The target was an antitoxin Xre/MbcA/ParS-like toxin-binding domain-containing protein from Burkholderiaceae, possibly just one domain of it.

Target sequence: MTSSDVNPLDTLASDACDLYTALQDTGHRAMDALRAMDPEVVEELLATFESEDRAAGWLISRTIGFGGHSALDLLAQRKREQVMDVIHHLRYGFCA

Starting antibody Fv, with its heavy (HC) and light (LC) chains each numbered sequentially: VH: EVQLQQSGAELVKPGASVKLSCTASGFSITDDFMHWVKQRPEQGLEWIGRIDAEDDDTKYDPKFQGKATITADTSSNTAYLQLSSLTSEDTAVYYCARLRGMYYWGQGTTLTVSS VL: DIVLTQSQKFMSTSVGDRVSVTCKASQNIRKFLAWYQQKPGQSPKALIYSATSRYSGVPDRFTGSGSGTDFTLTISNVQSEDLAEYFCQQDKNAIKTFGGGTKLEIK

Predicted starting complex, target first:
């Protein structure tokens, strides 16, 4: 790529977009894996987010409640109940 | 501290339309779903639908498709339920509720459809 | 389309009694069931979520039980202020449905 013809912010924005897409794809693959390994978690996610896309996106998003880790990170570490607790707070609120 | 304040009672004629409002305080309506629920005497509670005000995504019970339209105005922190082609079957109390588990409820708005 | 059936429309009891309100789902909804109380002239109040969990501030005499298709709300040591209509509600799907309600009368 020649530097004289390209705004560097355009290139960086394009790179970021590609990375967001790859993360979302990874989230969908995680949903597929969870469907085989732990279908109860998938049911909880779909009941809460009402969309495969939203659930996939949430799985790979960094969450302050998880110390900056994603829900997928915690599930991989076998911290299933910690993830389920947060899902229930999202659905039922503070009084749950 | 979370409150849902609904608009006042309505008396309308058959065939008209009405728009009921639900104004939130203590939170932004973009933070979670806003639901509408119908209650007629002897008929119990019927879920109408909900809106995600962040992207205006709506879901409706099929029984209310074409009858109900749910909208939101984030600048006034208000959700709306519009009911069209009113009949006596639309006479009911209408509630708004917040969260996917519907923990927070408004006080209800009585709609009477009478000739 | 998930139908919830509350077979008892009316129940009558006395202060101090134990009563059970039942709810049957037309399909397996695991623990995606809530219970609401509606006192005369008031908005519904959420009691139970996830079939068995009480919301904060709900007296422990209210107990939710069941999973799958058969659910029960049990009220032990019934109090006069428990005069209300009780509704079950499923939240498994985006489209929510309610049971037909059970009116509890206190003699």
């Amino acid at each position: 790529m020649t530097s004289s013809d390209v705004n560097p912010l355009d290139t960086l924005a394009s790179d970021a977009c590609d990375l967001y897409t790859a993360l979302q794809d990874t989230g969908h693959r995680a949903m597929d894996a969870l469907r085989a390994m732990d279908p109860e978690v998938v049911e909880e996610l779909l009941a809460t987010f009402e969309s495969e896309d939203r659930a996939a996106g949430w799985l790979i998003s960094r969450t302050i409640g998880f110390g900056g880790h994603s829900a997928l990170d915690l599930l991989a570490q076998r911290k299933r109940e910690q993830v389920m607790d947060v899902i229930h707070h999202l659905r039922y609120g503070f009084c749950a | 501290e979370v409150q849902l304040q609904q608009s006042g009672a309505e008396l309308v004629k058959p065939g008209a339309s009405v728009k009921l409002s639900c104004t939130a305080s203590g939170f932004s309506i973009t933070d979670d779903f806003m639901h509408w629920v119908k209650q007629r005497p002897e008929q119990g509670l019927e879920w109408i639908g909900r809106i995600d005000a962040e992207d205006d995504d709506t879901k409706y019970d099929p029984k209310f498709q074409g009858k109900a339209t749910i909208t939101a105005d984030t600048s006034s922190n208000t959700a709306y339920l519009q009911l069209s082609s009113l009949t006596s079957e639309d006479t009911a109390v209408y509630y708004c509720a917040r969260l996917r588990g519907m923990y927070y409820w408004g006080q209800g708005t009585t709609l009477t459809v009478s000739s | 389309d998930i139908v919830l059936t509350q077979s008892q429309k009316f129940m009558s009891t006395s202060v101090g009694d134990r009563v059970s309100v039942t709810c049957k789902a037309s399909q397996n909804i695991r623990k995606f069931l809530a219970w609401y109380q509606q006192k005369p002239g008031q908005s519904p109040k959420a009691l139970i979520y996830s079939a068995t969990s009480r919301y904060s501030g709900v007296p422990d005499r209210f107990t939710g039980s069941g999973s799958g298709t058969d659910f029960t709300l049990t009220i032990s040591n019934v109090q006069s202020e428990d005069l209300a209509e009780y509704f079950c509600q499923q939240d498994k799907n985006a489209i929510k449905t309610f049971g037909g309600g059970t009116k509890l009368e206190i003699k």

Every structure and every verdict on binding here came from computation, and none from experiment.

## Mutant 1

With HC Y103W + LC F32E, predicted binding was far weaker than for the starting design, our first incumbent. HC Tyr103, in CDR-H3, had rested against target Cys95, while LC Phe32, in CDR-L1, had covered target Glu43, Glu44, Ala47 and Arg91. The mutant could not be placed reliably, so there were no new contacts to inspect. A larger ring may have crowded one site, or a glutamate may have sat badly among the acids at the other. The pair could not tell us which.

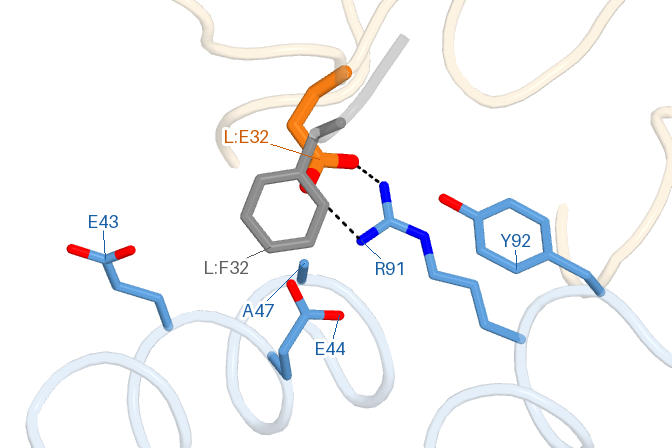
LC F32E is shown by target Glu43, Glu44, Ala47, Arg91 and Tyr92, with the old side chain gray, the new one orange and target residues blue. The close-ups each come from a single predicted structure, whose polar contacts are dashed; the text follows the consensus of the predictions, so the two can differ.

## Mutant 2

LC R30K was predicted to be harmless, though no improvement. The CDR-L1 arginine had formed salt bridges with target Glu40, Glu43 and Glu44. Lysine kept only the pairing with Glu43, and still lay against that residue. Its compact charged tip cannot span neighbors as a guanidinium group can, but a positive charge near this acidic patch was apparently enough. The incumbent stayed.

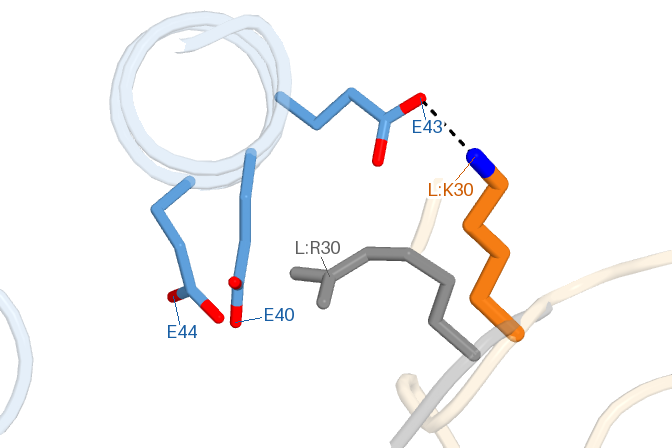
LC R30K is shown with target Glu40, Glu43 and Glu44.

## Mutant 3

The modelled interface deteriorated with HC R100E + LC Y55W, and we dropped both. HC Arg100, in CDR-H3, had hydrogen-bonded to the backbone of target Thr48 and leaned on Thr48 and Arg91. LC Tyr55, in CDR-L2, had met target Tyr92 and Ala96. No trustworthy pose emerged for the mutant. Glutamate cannot donate that hydrogen bond, and tryptophan needs more room than tyrosine, so either mutation was a plausible cause.

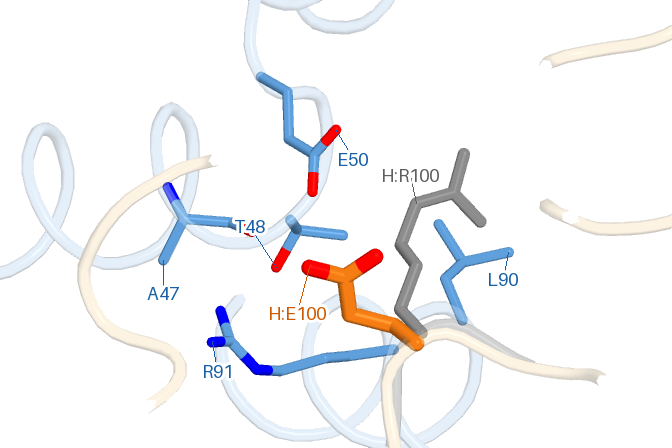
HC R100E is shown with target Ala47, Thr48, Glu50, Leu90 and Arg91.

## Mutant 4

LC D91H + LC K96R, both in CDR-L3, left predicted binding about level, and the pair was not adopted. LC Asp91 had hydrogen-bonded to target Tyr92. Histidine did so too, and added ring contact with target Arg91 and Tyr92. Arginine at LC 96 preserved the lysine's salt bridge to target Glu50. Elsewhere, LC Ser56 lost its packing against target Cys95, so gains and losses may have cancelled.

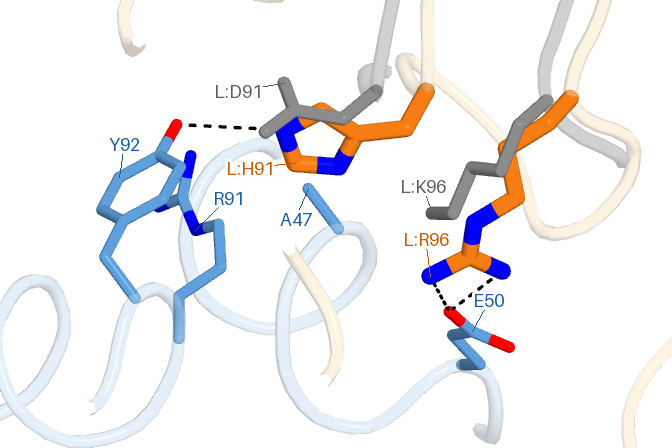
LC D91H and LC K96R are shown with target Ala47, Glu50, Arg91 and Tyr92.

## Mutant 5

HC L99F + LC S50T was expected to be a weaker binder, and was set aside. HC Leu99, in CDR-H3, had only grazed target Arg91, Tyr92 and Gly93, and LC Ser50, in CDR-L2, had brushed target His88 and Tyr92. Both replacements added bulk, and the mutant's placement became uncertain. Light contact need not mean spare room, but these contacts did not reveal what caused the loss.

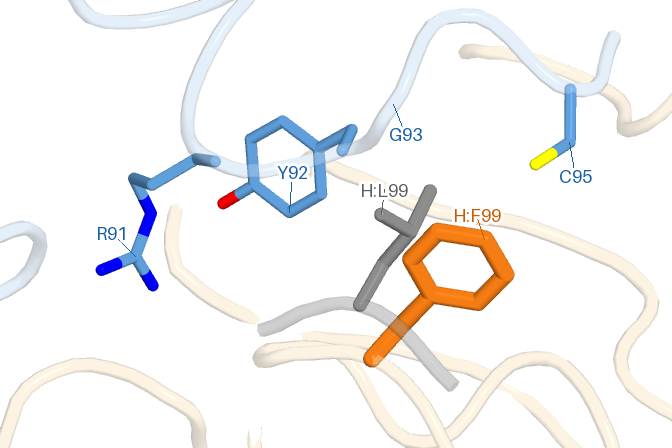
HC L99F is shown with target Arg91, Tyr92, Gly93 and Cys95.

## Mutant 6

HC Y104V made no real difference to the modelled interface. This CDR-H3 tyrosine had been at the very edge of target Cys95, and the shorter valine made no lasting contact. LC Ser56 again lost its packing against that cysteine. The ring seemed to contribute little, but removing it earned nothing, so we kept the incumbent.

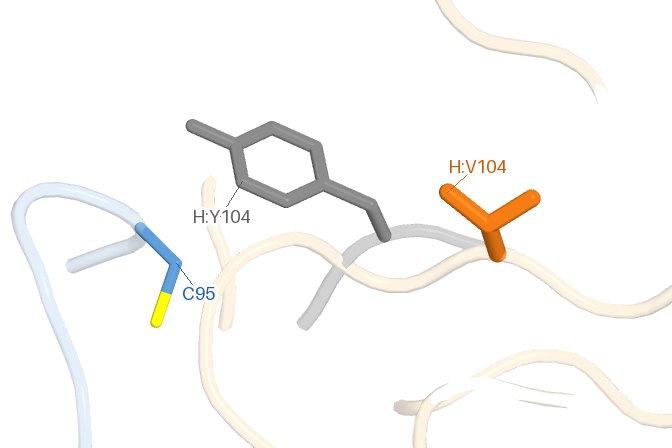
HC Y104V is shown with target Cys95.

## Mutant 7

Predicted binding was essentially unchanged by HC S28T, which was not retained. Neither serine nor threonine at this CDR-H1 position engaged the target consistently. A backbone hydrogen bond appeared between HC Arg100 and target Arg91, without any accompanying benefit. That was a reasonable result for an extra methyl group away from the interface.

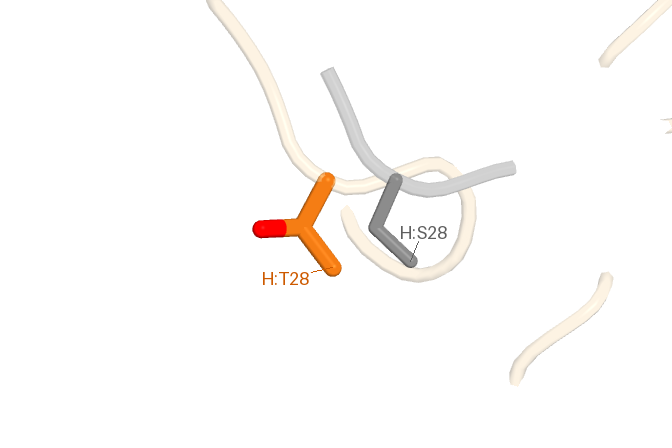
HC S28T is shown with no target residue near enough to draw.

## Mutant 8

With HC D57W + LC Y55F, the modelled interface improved, and this mutant became the incumbent. HC Asp57, in CDR-H2, had formed a salt bridge with target Arg54. Tryptophan gave that up and spread across target Glu50, Ser51 and Arg54. LC Phe55 made only faint contact with target Tyr92 and Cys95, where the tyrosine had sat against Tyr92 and Ala96.

Why might a salt bridge be expendable? HC Asp52 and HC Asp55 already paired with target Arg54, so a broad ring that buried surface may have been worth more than another acid. That remained an inference, because the two mutations came together.

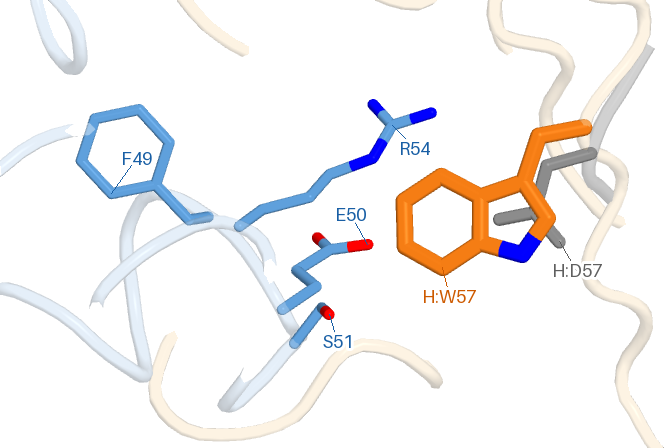
HC D57W is shown with target Phe49, Glu50, Ser51 and Arg54.

## Mutant 9

HC F33G + LC K92I was predicted to be very harmful, and neither was carried forward. HC Phe33, in CDR-H1, had pressed against target Glu50, while LC Lys92, in CDR-L3, had just reached target Ala47. The mutant had no dependable binding pose. Glycine removed the entire ring and may have loosened its loop, although the lysine's lost charge could also have mattered on this acidic face.

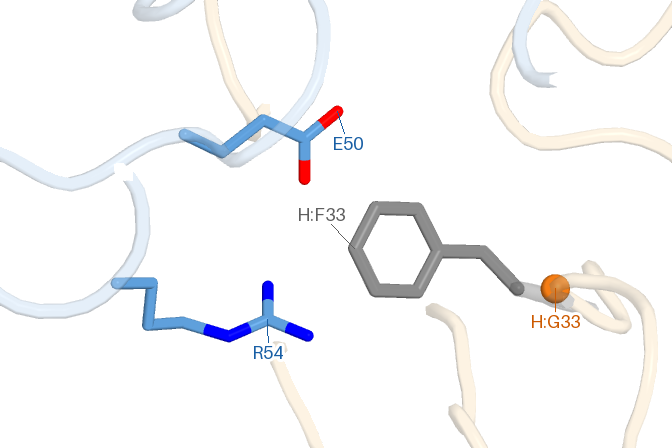
HC F33G is shown with target Glu50 and Arg54.

## Mutant 10

For HC G101H, predicted binding matched the incumbent's, so glycine stayed. This CDR-H3 residue had made a main-chain hydrogen bond with target Arg91. Histidine retained it, added a hydrogen bond to the backbone of target Leu90, and nestled against target Arg91 and Tyr92. There was evidently room for a side chain in the model, yet the extra contacts brought no advantage. Perhaps the cost of burying a polar ring offset them.

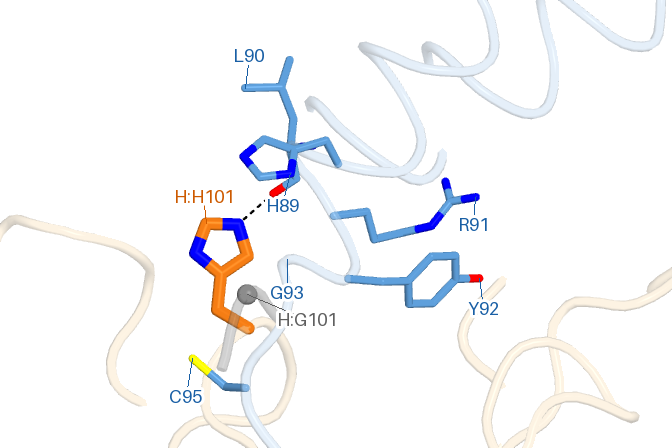
HC G101H is shown with target His89, Leu90, Arg91, Tyr92, Gly93 and Cys95.

## Mutant 11

HC R100E, now on its own, made predicted binding much weaker and was rejected. The arginine had bonded to the backbone of target Thr48 and lain along Thr48 and Arg91. With glutamate, no convincing complex was found. A shorter, negative side chain probably suited neither the backbone carbonyl nor the acidic surroundings. This mutation could therefore have accounted for the loss in mutant 3, though that did not clear LC Y55W.

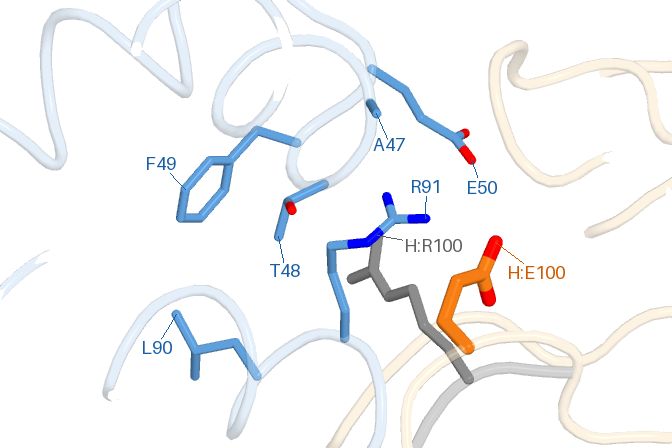
HC R100E, laid onto the earlier design's pose, is shown with target Ala47, Thr48, Phe49, Glu50, Leu90 and Arg91.

## Mutant 12

The modelled interface held steady under HC R100K + HC Y103N, and the incumbent remained. HC Lys100 lost the arginine's hydrogen bond to target Thr48, but still lay along Thr48 and Arg91 and bonded to Arg91 through the backbone. HC Tyr103 had only skimmed target Tyr92 in this comparison, and asparagine hydrogen-bonded to that residue's main chain. Set beside the glutamate, this suggested that length and positive charge mattered more at HC 100 than one particular bond, unless the asparagine was compensating.

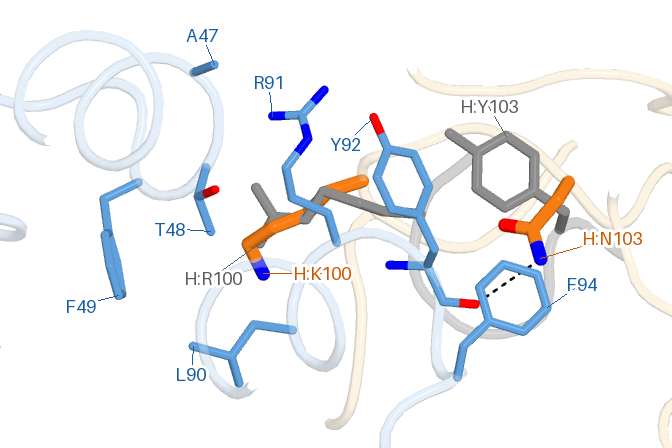
HC R100K and HC Y103N are shown with target Ala47, Thr48, Phe49, Leu90, Arg91, Tyr92 and Phe94.

## Mutant 13

LC F32D was expected to bind about as well as the incumbent, and did not replace it. The ring's contact with target Glu43, Glu44, Ala47 and Arg91 gave way to a salt bridge with Arg91 and an unfavorable approach to Glu44. LC Arg30 also let go of target Glu40 and came near the like charge of target Arg91. The new ion pair may have balanced these costs. An acid could thus be tolerated here, which cautioned against blaming mutant 1 simply on the charge of LC F32E.

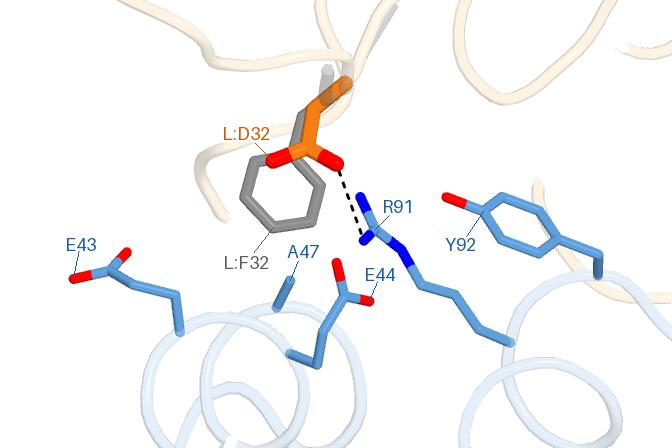
LC F32D is shown with target Glu43, Glu44, Ala47, Arg91 and Tyr92.

## Mutant 14

LC K96R alone was predicted to be helpful, and it joined the incumbent. Both lysine and arginine formed a salt bridge with target Glu50, while a bridge between LC Asp91 and target Arg91 disappeared. The contacts therefore did not explain the gain, although arginine may have met the carboxylate with better geometry. In mutant 4, the same mutation had come with LC D91H on an earlier background, and either difference could have masked its value.

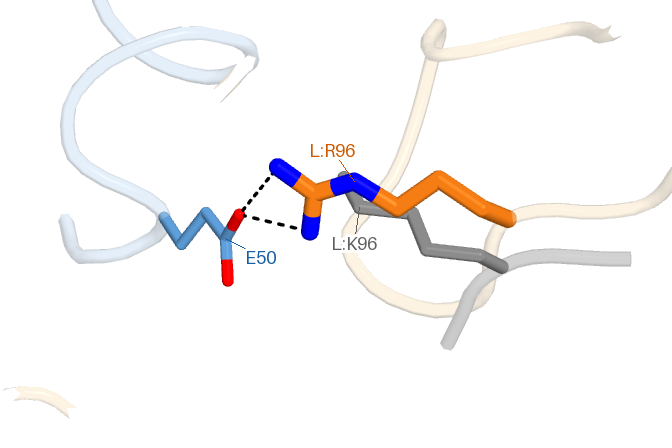
LC K96R is shown with target Glu50.

## Mutant 15

Predicted binding weakened with HC G101L + HC Y103A, so both were discarded. HC Leu101 touched target Tyr92 but lacked the glycine's backbone bond to target Arg91. HC Ala103 no longer reached target Cys95 as the tyrosine had. Target Tyr92 also lost its packing with LC Phe55 and its hydrogen bond with LC Asp91, and a new salt bridge from LC Lys31 to target Glu44 did not make up the difference. Since histidine had fitted at HC 101, bulk alone was an unlikely explanation. The pair seemed to unsettle the contacts around target Tyr92.

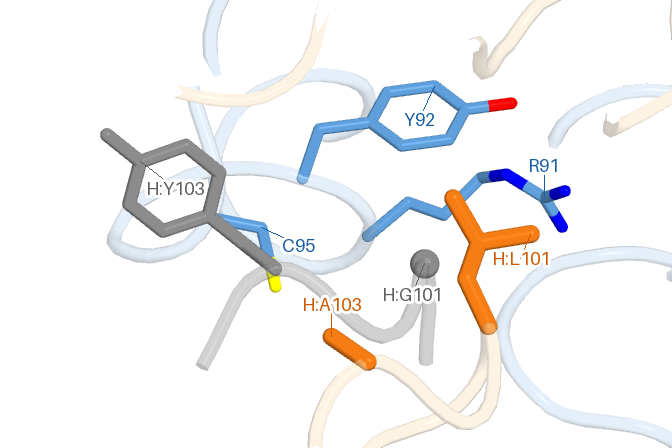
HC G101L and HC Y103A are shown with target Arg91, Tyr92 and Cys95.

## Mutant 16

LC K31N + LC S50V was expected to be a stronger binder, and took over as incumbent. LC Lys31, in CDR-L1, had had no persistent target contact, and asparagine only brushed target Glu44. At LC 50, serine's glancing contact with target His88 and Tyr92 became real packing with valine. A small hydrophobic group against those rings was an attractive explanation, though it was never tested alone. Similarly shaped threonine had failed to help in mutant 5, but it carried a hydroxyl and came with HC L99F.

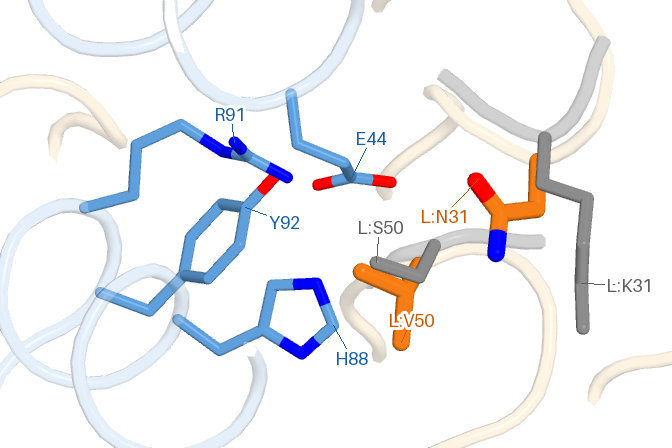
LC S50V and LC K31N are shown with target Glu44, His88, Arg91 and Tyr92.

## Mutant 17

The modelled interface deteriorated sharply with HC R50G + LC Y49N, leaving the incumbent in place. HC Arg50, in CDR-H2, had formed a salt bridge with target Glu50. LC Tyr49, a framework residue, had supported target Tyr92 and Ala96. The mutant could not be positioned with confidence. It had lost a charge partner at one site and an aromatic surface at another, and their shares of the damage could not be separated.

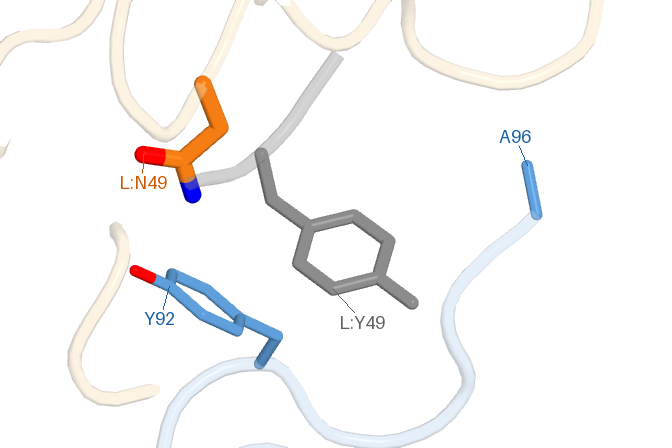
LC Y49N is shown with target Tyr92 and Ala96.

## What the target wanted

The best design was mutant 16, carrying HC D57W + LC K31N + LC S50V + LC Y55F + LC K96R. Its predicted binding was far stronger than at the start, with moderate confidence in the modelled interface.

Final sequence: VH: EVQLQQSGAELVKPGASVKLSCTASGFSITDDFMHWVKQRPEQGLEWIGRIDAEDDWTKYDPKFQGKATITADTSSNTAYLQLSSLTSEDTAVYYCARLRGMYYWGQGTTLTVSS VL: DIVLTQSQKFMSTSVGDRVSVTCKASQNIRNFLAWYQQKPGQSPKALIYVATSRFSGVPDRFTGSGSGTDFTLTISNVQSEDLAEYFCQQDKNAIRTFGGGTKLEIK

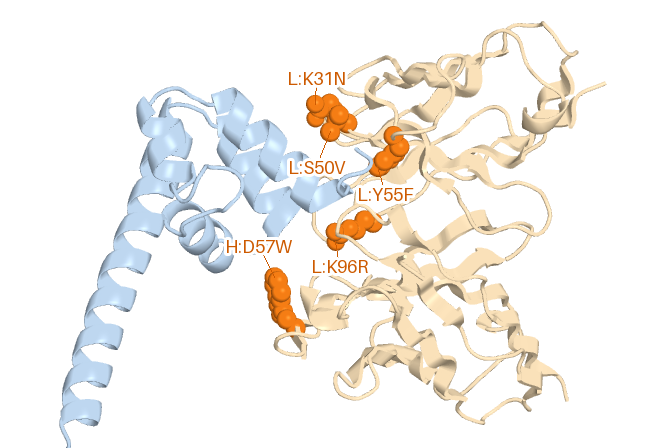
The final complex is shown with the target pale blue, the binder pale orange and the side chains that differ from the start as orange spheres.

The predictions favored positive partners for the target's acids. LC Arg30 faced target Glu40, Glu43 and Glu44, where lysine also served, and LC Lys92 paired with Glu43. Target Glu50 was held by HC Arg50 and LC Arg96, with HC Phe33 alongside. Target Arg54 suited acids at HC 52 and HC 55, with tryptophan at HC 57.

Around target Thr48 and Arg91, the models preferred a long, positive side chain at HC 100, and a residue at HC 101 that preserved the backbone bond, as glycine and histidine did. Around target His88, Tyr92, Cys95 and Ala96, they favored aromatic and small hydrophobic groups, namely LC Tyr49, LC Val50 and LC Phe55, with a hydrogen bond to Tyr92 from LC 91.

The clearest thing to avoid was glutamate at HC 100. Paired mutations also argued, less directly, against stripping HC Phe33, HC Arg50 or LC Tyr49, and against larger side chains at HC 99 or HC 103. Extra contacts alone did not reliably strengthen predicted binding.